Minibinder mutations at the surface of a bacterial uracil phosphoribosyltransferase

The surface covered by the binder on bacterial uracil phosphoribosyltransferase was a patch of aromatic and aliphatic side chains, drawn from strands, a helix and neighboring loops, with charged residues around its rim. Every structure and every effect on binding described here was computed, from a prediction model's assessment of the interface, and none was measured.

Target sequence: MKTRSLRIGFFLYLITYVMFILSENNSIANNFLSEIRDVSIHQDRLRFRKNLERLGEIMAYEISKTLEFEESEIRTPLQNTKVNTIQNHPILISILRAALPFYQGFSNFFDHASSGFIGAYRAKETSSLHEVNIDLDYLATPALDGKELILIDPMLATGKSFIKSVEALLQNGTPKMIHLASIIAAPEGINYIKESMSIPFKIWTCALDEKLNSKSYIIPGLGDAGDLAFGEKL

Starting 73-residue minibinder: MTLKEIIELVASGELTDPKEVLEAVKEVAEKYGLKGFDAEKFEKKIEEGDKEAEETLYAIAKFLVQIDEKANQ

Co-folded model of the target and the binder:
Amino acid sequence: MKTRSLRIGFFLYLITYVMFILSENNSIANNFLSEIRDVSIHQDRLRFRKNLERLGEIMAYEISKTLEFEESEIRTPLQNTKVNTIQNHPILISILRAALPFYQGFSNFFDHASSGFIGAYRAKETSSLHEVNIDLDYLATPALDGKELILIDPMLATGKSFIKSVEALLQNGTPKMIHLASIIAAPEGINYIKESMSIPFKIWTCALDEKLNSKSYIIPGLGDAGDLAFGEKL
Amino acid sequence: MTLKEIIELVASGELTDPKEVLEAVKEVAEKYGLKGFDAEKFEKKIEEGDKEAEETLYAIAKFLVQIDEKANQ
Repeated sequence: MKTRSLRIGFFLYLITYVMFILSENNSIANNFLSEIRDVSIHQDRLRFRKNLERLGEIMAYEISKTLEFEESEIRTPLQNTKVNTIQNHPILISILRAALPFYQGFSNFFDHASSGFIGAYRAKETSSLHEVNIDLDYLATPALDGKELILIDPMLATGKSFIKSVEALLQNGTPKMIHLASIIAAPEGINYIKESMSIPFKIWTCALDEKLNSKSYIIPGLGDAGDLAFGEKL
Repeated sequence: MTLKEIIELVASGELTDPKEVLEAVKEVAEKYGLKGFDAEKFEKKIEEGDKEAEETLYAIAKFLVQIDEKANQ
């Protein structure tokens, strides 16, 4: 009993320290989230993509508050003045393809940021072994050493896609910090990331949902973000 | 021919060879100094008729068009 209470308190502490949930505070983002979830609205593919972009912009704003700033002197038509601006822009990494509209929102706000991508991982079975090999051929990034990254995927379900992406990214340098940005997260994926991450990180999501189902879909979720944004695969 | 133009031809059905998309992707990735892209392994999967590799290639191409357009604004 006492040990379980201490572990529950430690767990809640770790979530609040390493996690941000946008919808915990009411804002216009709630309306955009509602529209991407609602079956009566989200079939409008153009609007679905626009709402993902809007959420990306809002999340970029929130993440920007944690970055390092420096004092700059600027000249208005009336006076010289000092303002604080971002010292080092983050690198934006899109996990393709579902992340593209959400990524666009980050790119709209971090318009000086370099970008990279991670394509779909393909498990390749090369023998009778049951182990699945993940090919890392589907990525390209700028140099990452000492940088802050924003790794972008709208769905944080099992967390496996995020962790495999981090592992692949480490081939291009060791970042100072990784921001894991999603629209909807499941607790199972949050826990997997916390157990698996080996470098400084923070999880950012618009909503934390109840669970995964037997097919690893987030419940209540929204369905398949890639299909809603781009149509079903052939 | 630009990457954007190639993607438009694929969407219209006028271009069906994913190798042309791959070559344009290589050029844009090099233009922006992106590291880690293994085009030779990618090409092999395309030659094997791997549909998921083709879909991934098109997603990468669309992403790179966005980067290229942003850089030219």

At the start, the binder's fourth helix lay across target Leu96 and Phe117. The loop between its second and third helices formed backbone hydrogen bonds with target Leu139 and Thr141, while its third helix faced target Asp135, Asp137 and Tyr138. Each design was made from the running best, initially this starting sequence, and compared with it.

The first design, A61G, ranked about the same as the start and was not kept. Neither alanine nor glycine at this fourth-helix position made steady contact with the target. Binder Ala59 lost its contact with target Leu96, at no apparent cost.

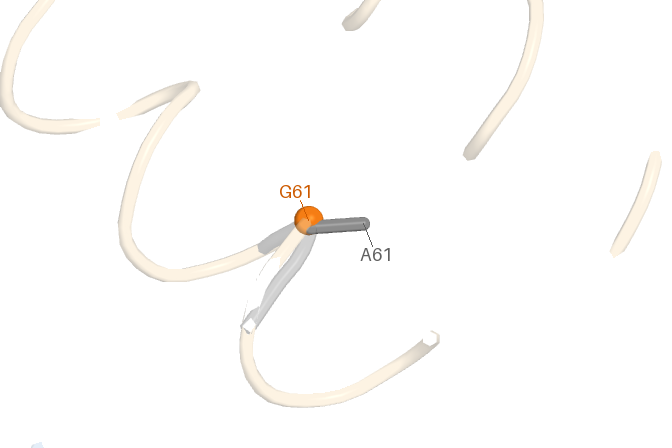
A61G, with no target residue near enough to draw; close-ups show the old side chain in gray, the new one in orange and target residues in blue. Each close-up shows one of several predicted models, with close polar atoms joined by dashes; only those that persist from model to model count as bonds in the text.

L34Y was predicted to bind worse. In the binder's loop, Leu34 had rested against target Phe117 and Ala140, but with tyrosine there the binder could not be placed reliably. A larger, rigid ring with a polar tip may have fitted this nonpolar spot poorly.

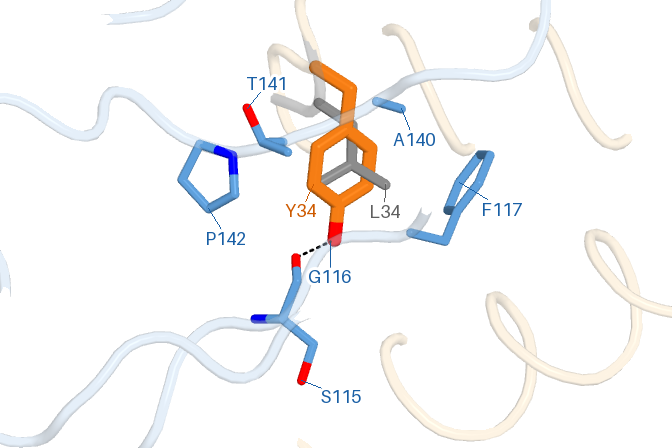
L34Y beside target Phe117, Ala140, Thr141 and Pro142.

With F42E, predicted affinity fell. Phe42, on the binder's third helix, had leaned on target Tyr138, and the mutant had no dependable binding pose. Glutamate probably gave up that hydrophobic contact while bringing a negative charge near target Asp137.

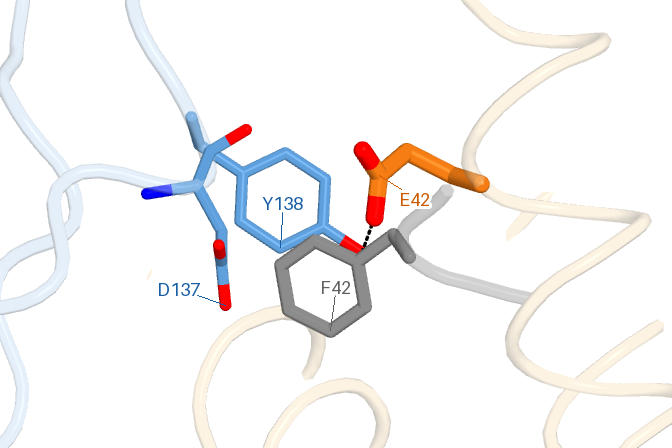
F42E with target Asp137 and Tyr138.

K41N/D50Y ranked far lower. Binder Lys41 had formed a salt bridge with target Asp137, and binder Asp50 another with target Arg122. Neutral replacements could preserve neither, which may explain why the complex became uncertain, though the two effects could not be separated.

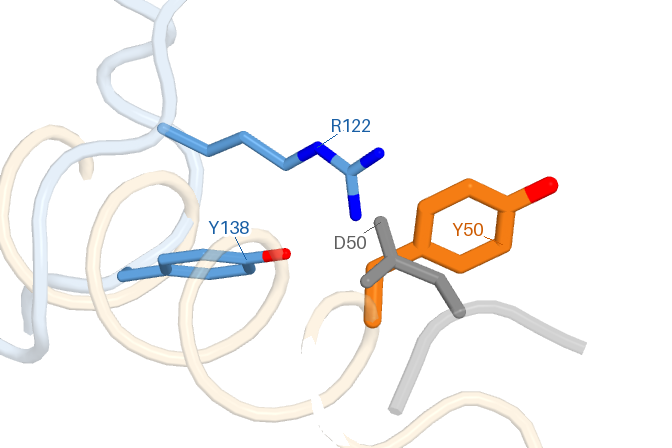
D50Y, overlaid on the earlier pose, near target Arg122 and Tyr138.

F37Y left predicted affinity about where it was, and the start remained the running best. This binder loop residue kept its backbone hydrogen bond to target Leu139, but traded packing against target Phe117 for Leu139 and Gln171. Elsewhere, new contacts formed with target Asp137 and Tyr138 while others, including the salt bridge from binder Lys41, disappeared. The gains and losses may have balanced.

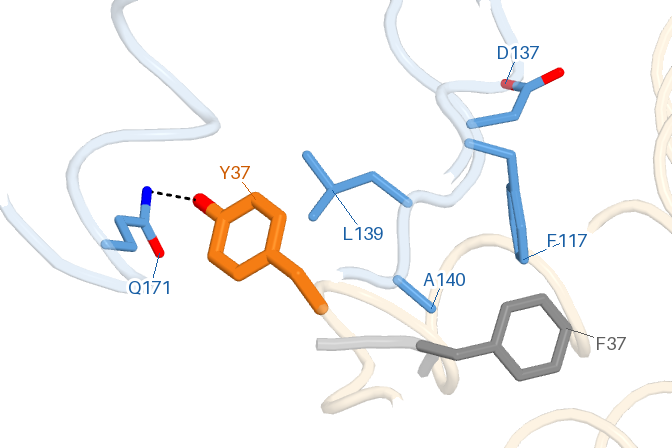
F37Y among target Phe117, Leu139 and Gln171.

K45L/A53Q was expected to reduce affinity greatly. Binder Lys45 had paired with target Asp135 and Asp137 and hydrogen-bonded to Tyr138, which binder Ala53 only grazed. No convincing pose emerged for the mutant. Leucine could not replace those polar interactions, and glutamine may also have crowded the tyrosine.

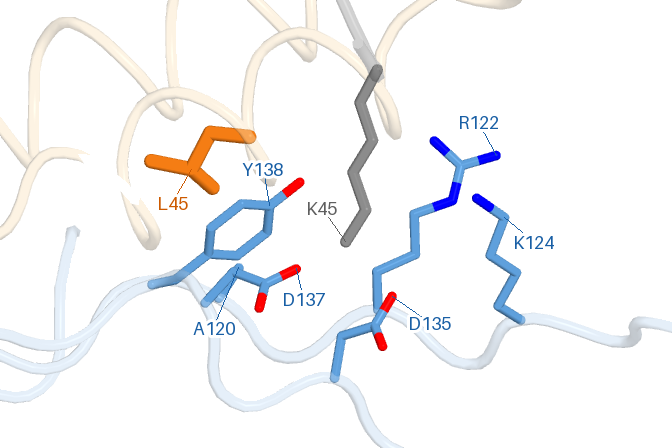
K45L, superimposed on the earlier pose, with target Asp135, Asp137 and Tyr138.

The F37W/Q66E design ranked lower, and its placement on the target was uncertain. Binder Phe37 had lain against target Phe117, while binder Gln66 had just brushed target Leu100, Tyr103 and Gln104. Tryptophan may have been too bulky for the loop, or glutamate's charge may have been unwelcome beside a largely nonpolar helix face.

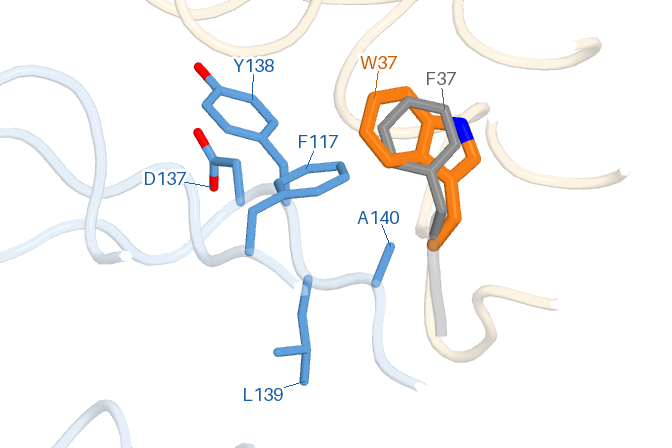
F37W near target Phe117, Tyr138, Leu139 and Ala140.

Predicted affinity fell for K41H/I67L, which could not be docked with confidence. Histidine, shorter than lysine and mostly uncharged, was unlikely to maintain the salt bridge to target Asp137. Binder Ile67 had touched target Ser115, however, and leucine's different branching could have mattered too.

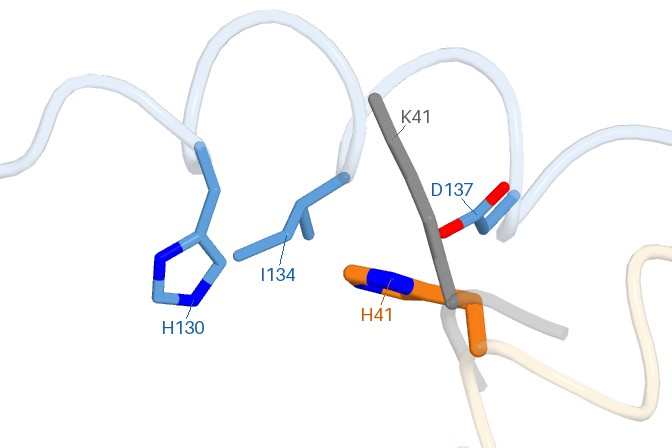
K41H with target His130, Ile134 and Asp137.

A29I/Q66M was predicted to bind far better and became the running best. On the binder's second helix, Ala29 had made no steady contact, whereas isoleucine reached target Phe117 and Ala140. On its fourth helix, Met66 settled against target Leu100, Tyr103 and Gln104, which glutamine had only skimmed. Both mutations plausibly buried more nonpolar surface, but this design alone could not divide the credit.

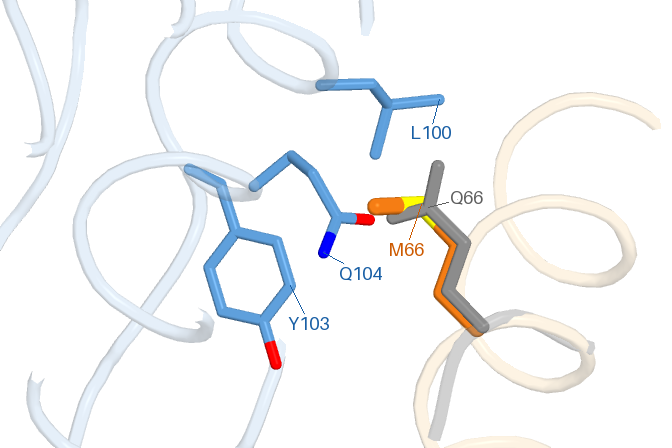
Q66M facing target Leu100, Tyr103 and Gln104.

On that new background, L34F ranked far lower. Phenylalanine touched the same target residues that leucine now did, Ala140, Thr141 and Pro142, although binder Met66 lost contact with target Leu100. So small a change in contacts did not account for the size of the drop.

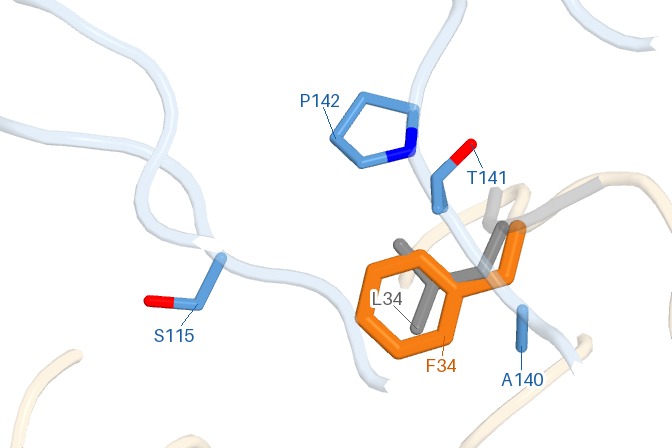
L34F alongside target Ser115, Ala140, Thr141 and Pro142.

D38L/A59K made predicted affinity fall steeply and left no reliable pose. Binder Asp38 had sat near the like-charged target Asp137, so the mutation removed a possible repulsion, but perhaps also a residue that shaped the loop. Binder Ala59 had fitted against target Leu96, where lysine would add bulk and a positive charge close to target Arg97. Either mutation could have been responsible.

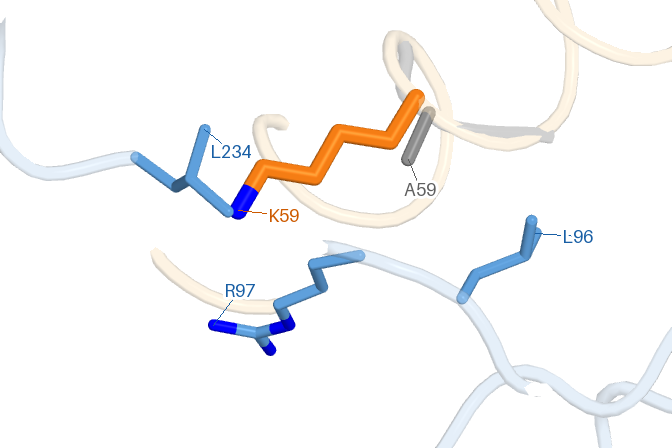
A59K, laid onto the earlier pose, with target Leu96, Arg97 and Leu234.

F42M was expected to enhance affinity, and it joined A29I/Q66M in the running best. Methionine lay against target Tyr138 just as phenylalanine had, so the contacts offered no clear explanation. A flexible side chain may have followed the ring more closely while keeping the nonpolar character that glutamate had lacked.

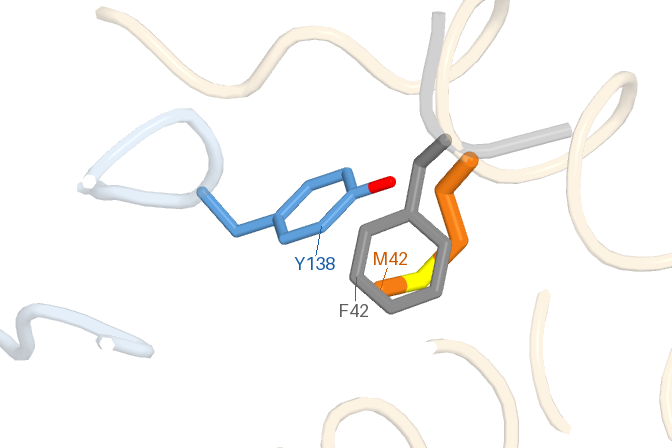
F42M next to target Tyr138.

The design carrying L34R was predicted to bind worse. Arginine retained the contacts with target Ala140, Thr141 and Pro142 and added a hydrogen bond to the backbone of target Ser115, while binder Ala59 gained contact with target Arg97. These additions did not explain the decline. Together with the tyrosine and phenylalanine results, it suggested that the site suited a nonpolar side chain no larger than leucine.

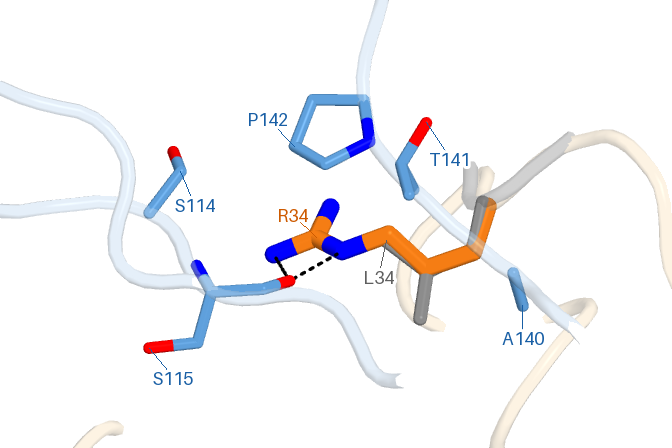
L34R with target Ser115, Ala140, Thr141 and Pro142.

I60W/L64F ranked far lower, with no well-defined binding arrangement. Binder Ile60 and Leu64 had both pressed against target Phe117, and Ile60 also met target Leu96. Two larger rings probably overfilled this central part of the interface, although neither was tested alone.

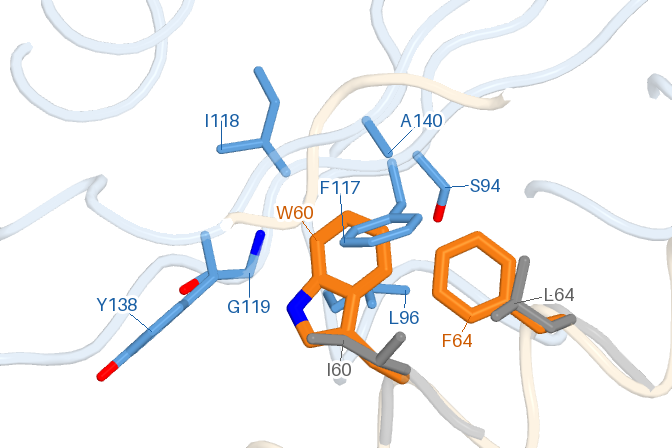
I60W/L64F, overlaid on the earlier pose, around target Leu96, Phe117 and Tyr138.

G33D/F63M was predicted to bind about as well as the running best and was not carried forward. Binder residue 33 only grazed target Thr141, before and after. Met63 kept the phenylalanine's contacts with target Ser94, Leu96, Leu100, Tyr103 and Phe117, but not Gly116, suggesting that another large nonpolar side chain could fill this pocket. Binder Ile29 lost its contacts with target Phe117 and Ala140, and binder Ala59 picked up target Arg97.

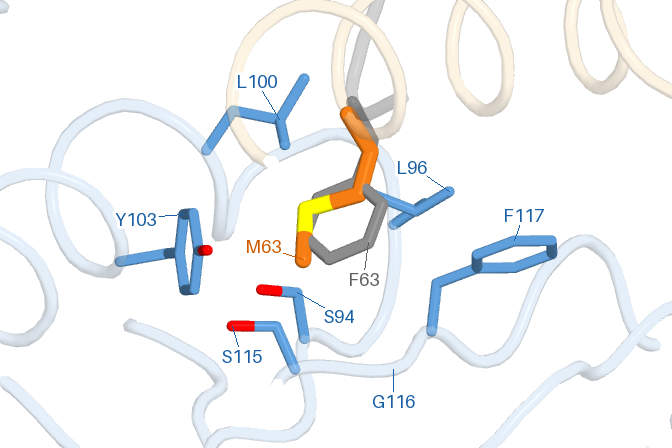
F63M amid target Ser94, Leu96, Leu100, Tyr103 and Phe117.

With the reversion I29A, predicted affinity fell. Alanine no longer reached target Phe117 and Ala140. This single mutation isolated a contribution from binder Ile29, which stayed in the running best, but left open how much Met66 had added.

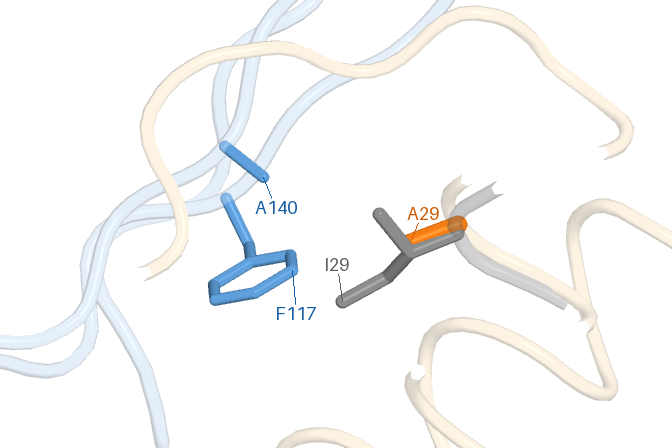
I29A opposite target Phe117 and Ala140.

A59V ranked about level with the running best and was not adopted. Valine kept the contact with target Leu96 and added target Arg97, but binder Ile60 lost target Leu96 and binder Ile29 lost target Ala140. The extra bulk seemed to redistribute the packing without improving it.

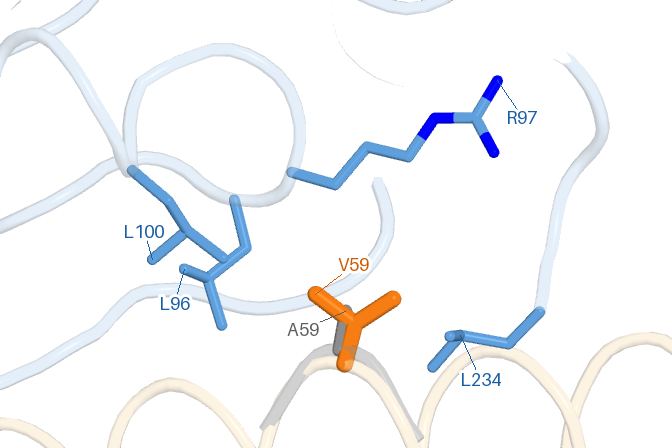
A59V near target Leu96, Arg97, Leu100 and Leu234.

The best design overall was A29I/F42M/Q66M, which ranked far higher than the start and had a confidently predicted interface.

Final sequence: MTLKEIIELVASGELTDPKEVLEAVKEVIEKYGLKGFDAEKMEKKIEEGDKEAEETLYAIAKFLVMIDEKANQ

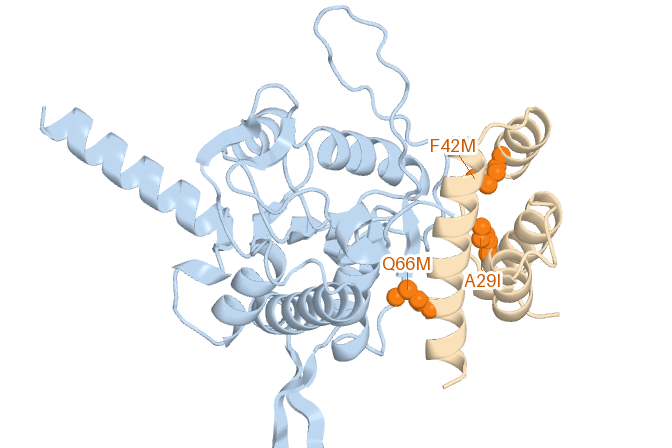
The final complex, with the target in pale blue, the binder in pale orange and the side chains changed by A29I/F42M/Q66M as orange spheres.

For this target, the predictions favored closely fitted nonpolar side chains around Phe117 and Leu96. Binder Ile29, Phe37, Ile60, Phe63 and Leu64 surrounded target Phe117, with Phe63 also reaching the target helix face covered by binder Met66. Binder position 29 did better with isoleucine than alanine, and position 42, against target Tyr138, did best with methionine. Methionine at binder position 66 was favored as part of a pair. Position 37 accepted tyrosine, position 59 accepted valine, and position 63 accepted methionine alongside G33D.

Along the target loop, the favored design kept Leu34, the backbone hydrogen bonds from binder Lys35 and Phe37 to target Thr141 and Leu139, and the salt bridge from binder Lys41 to target Asp137. The predictions disfavored aromatic residues or arginine at binder position 34 and glutamate at 42. Double mutants also cautioned, less specifically, against enlarging binder residues 60 and 64 together, combining D38L with A59K or F37W with Q66E, and removing the binder's charges at 41, 45 and 50.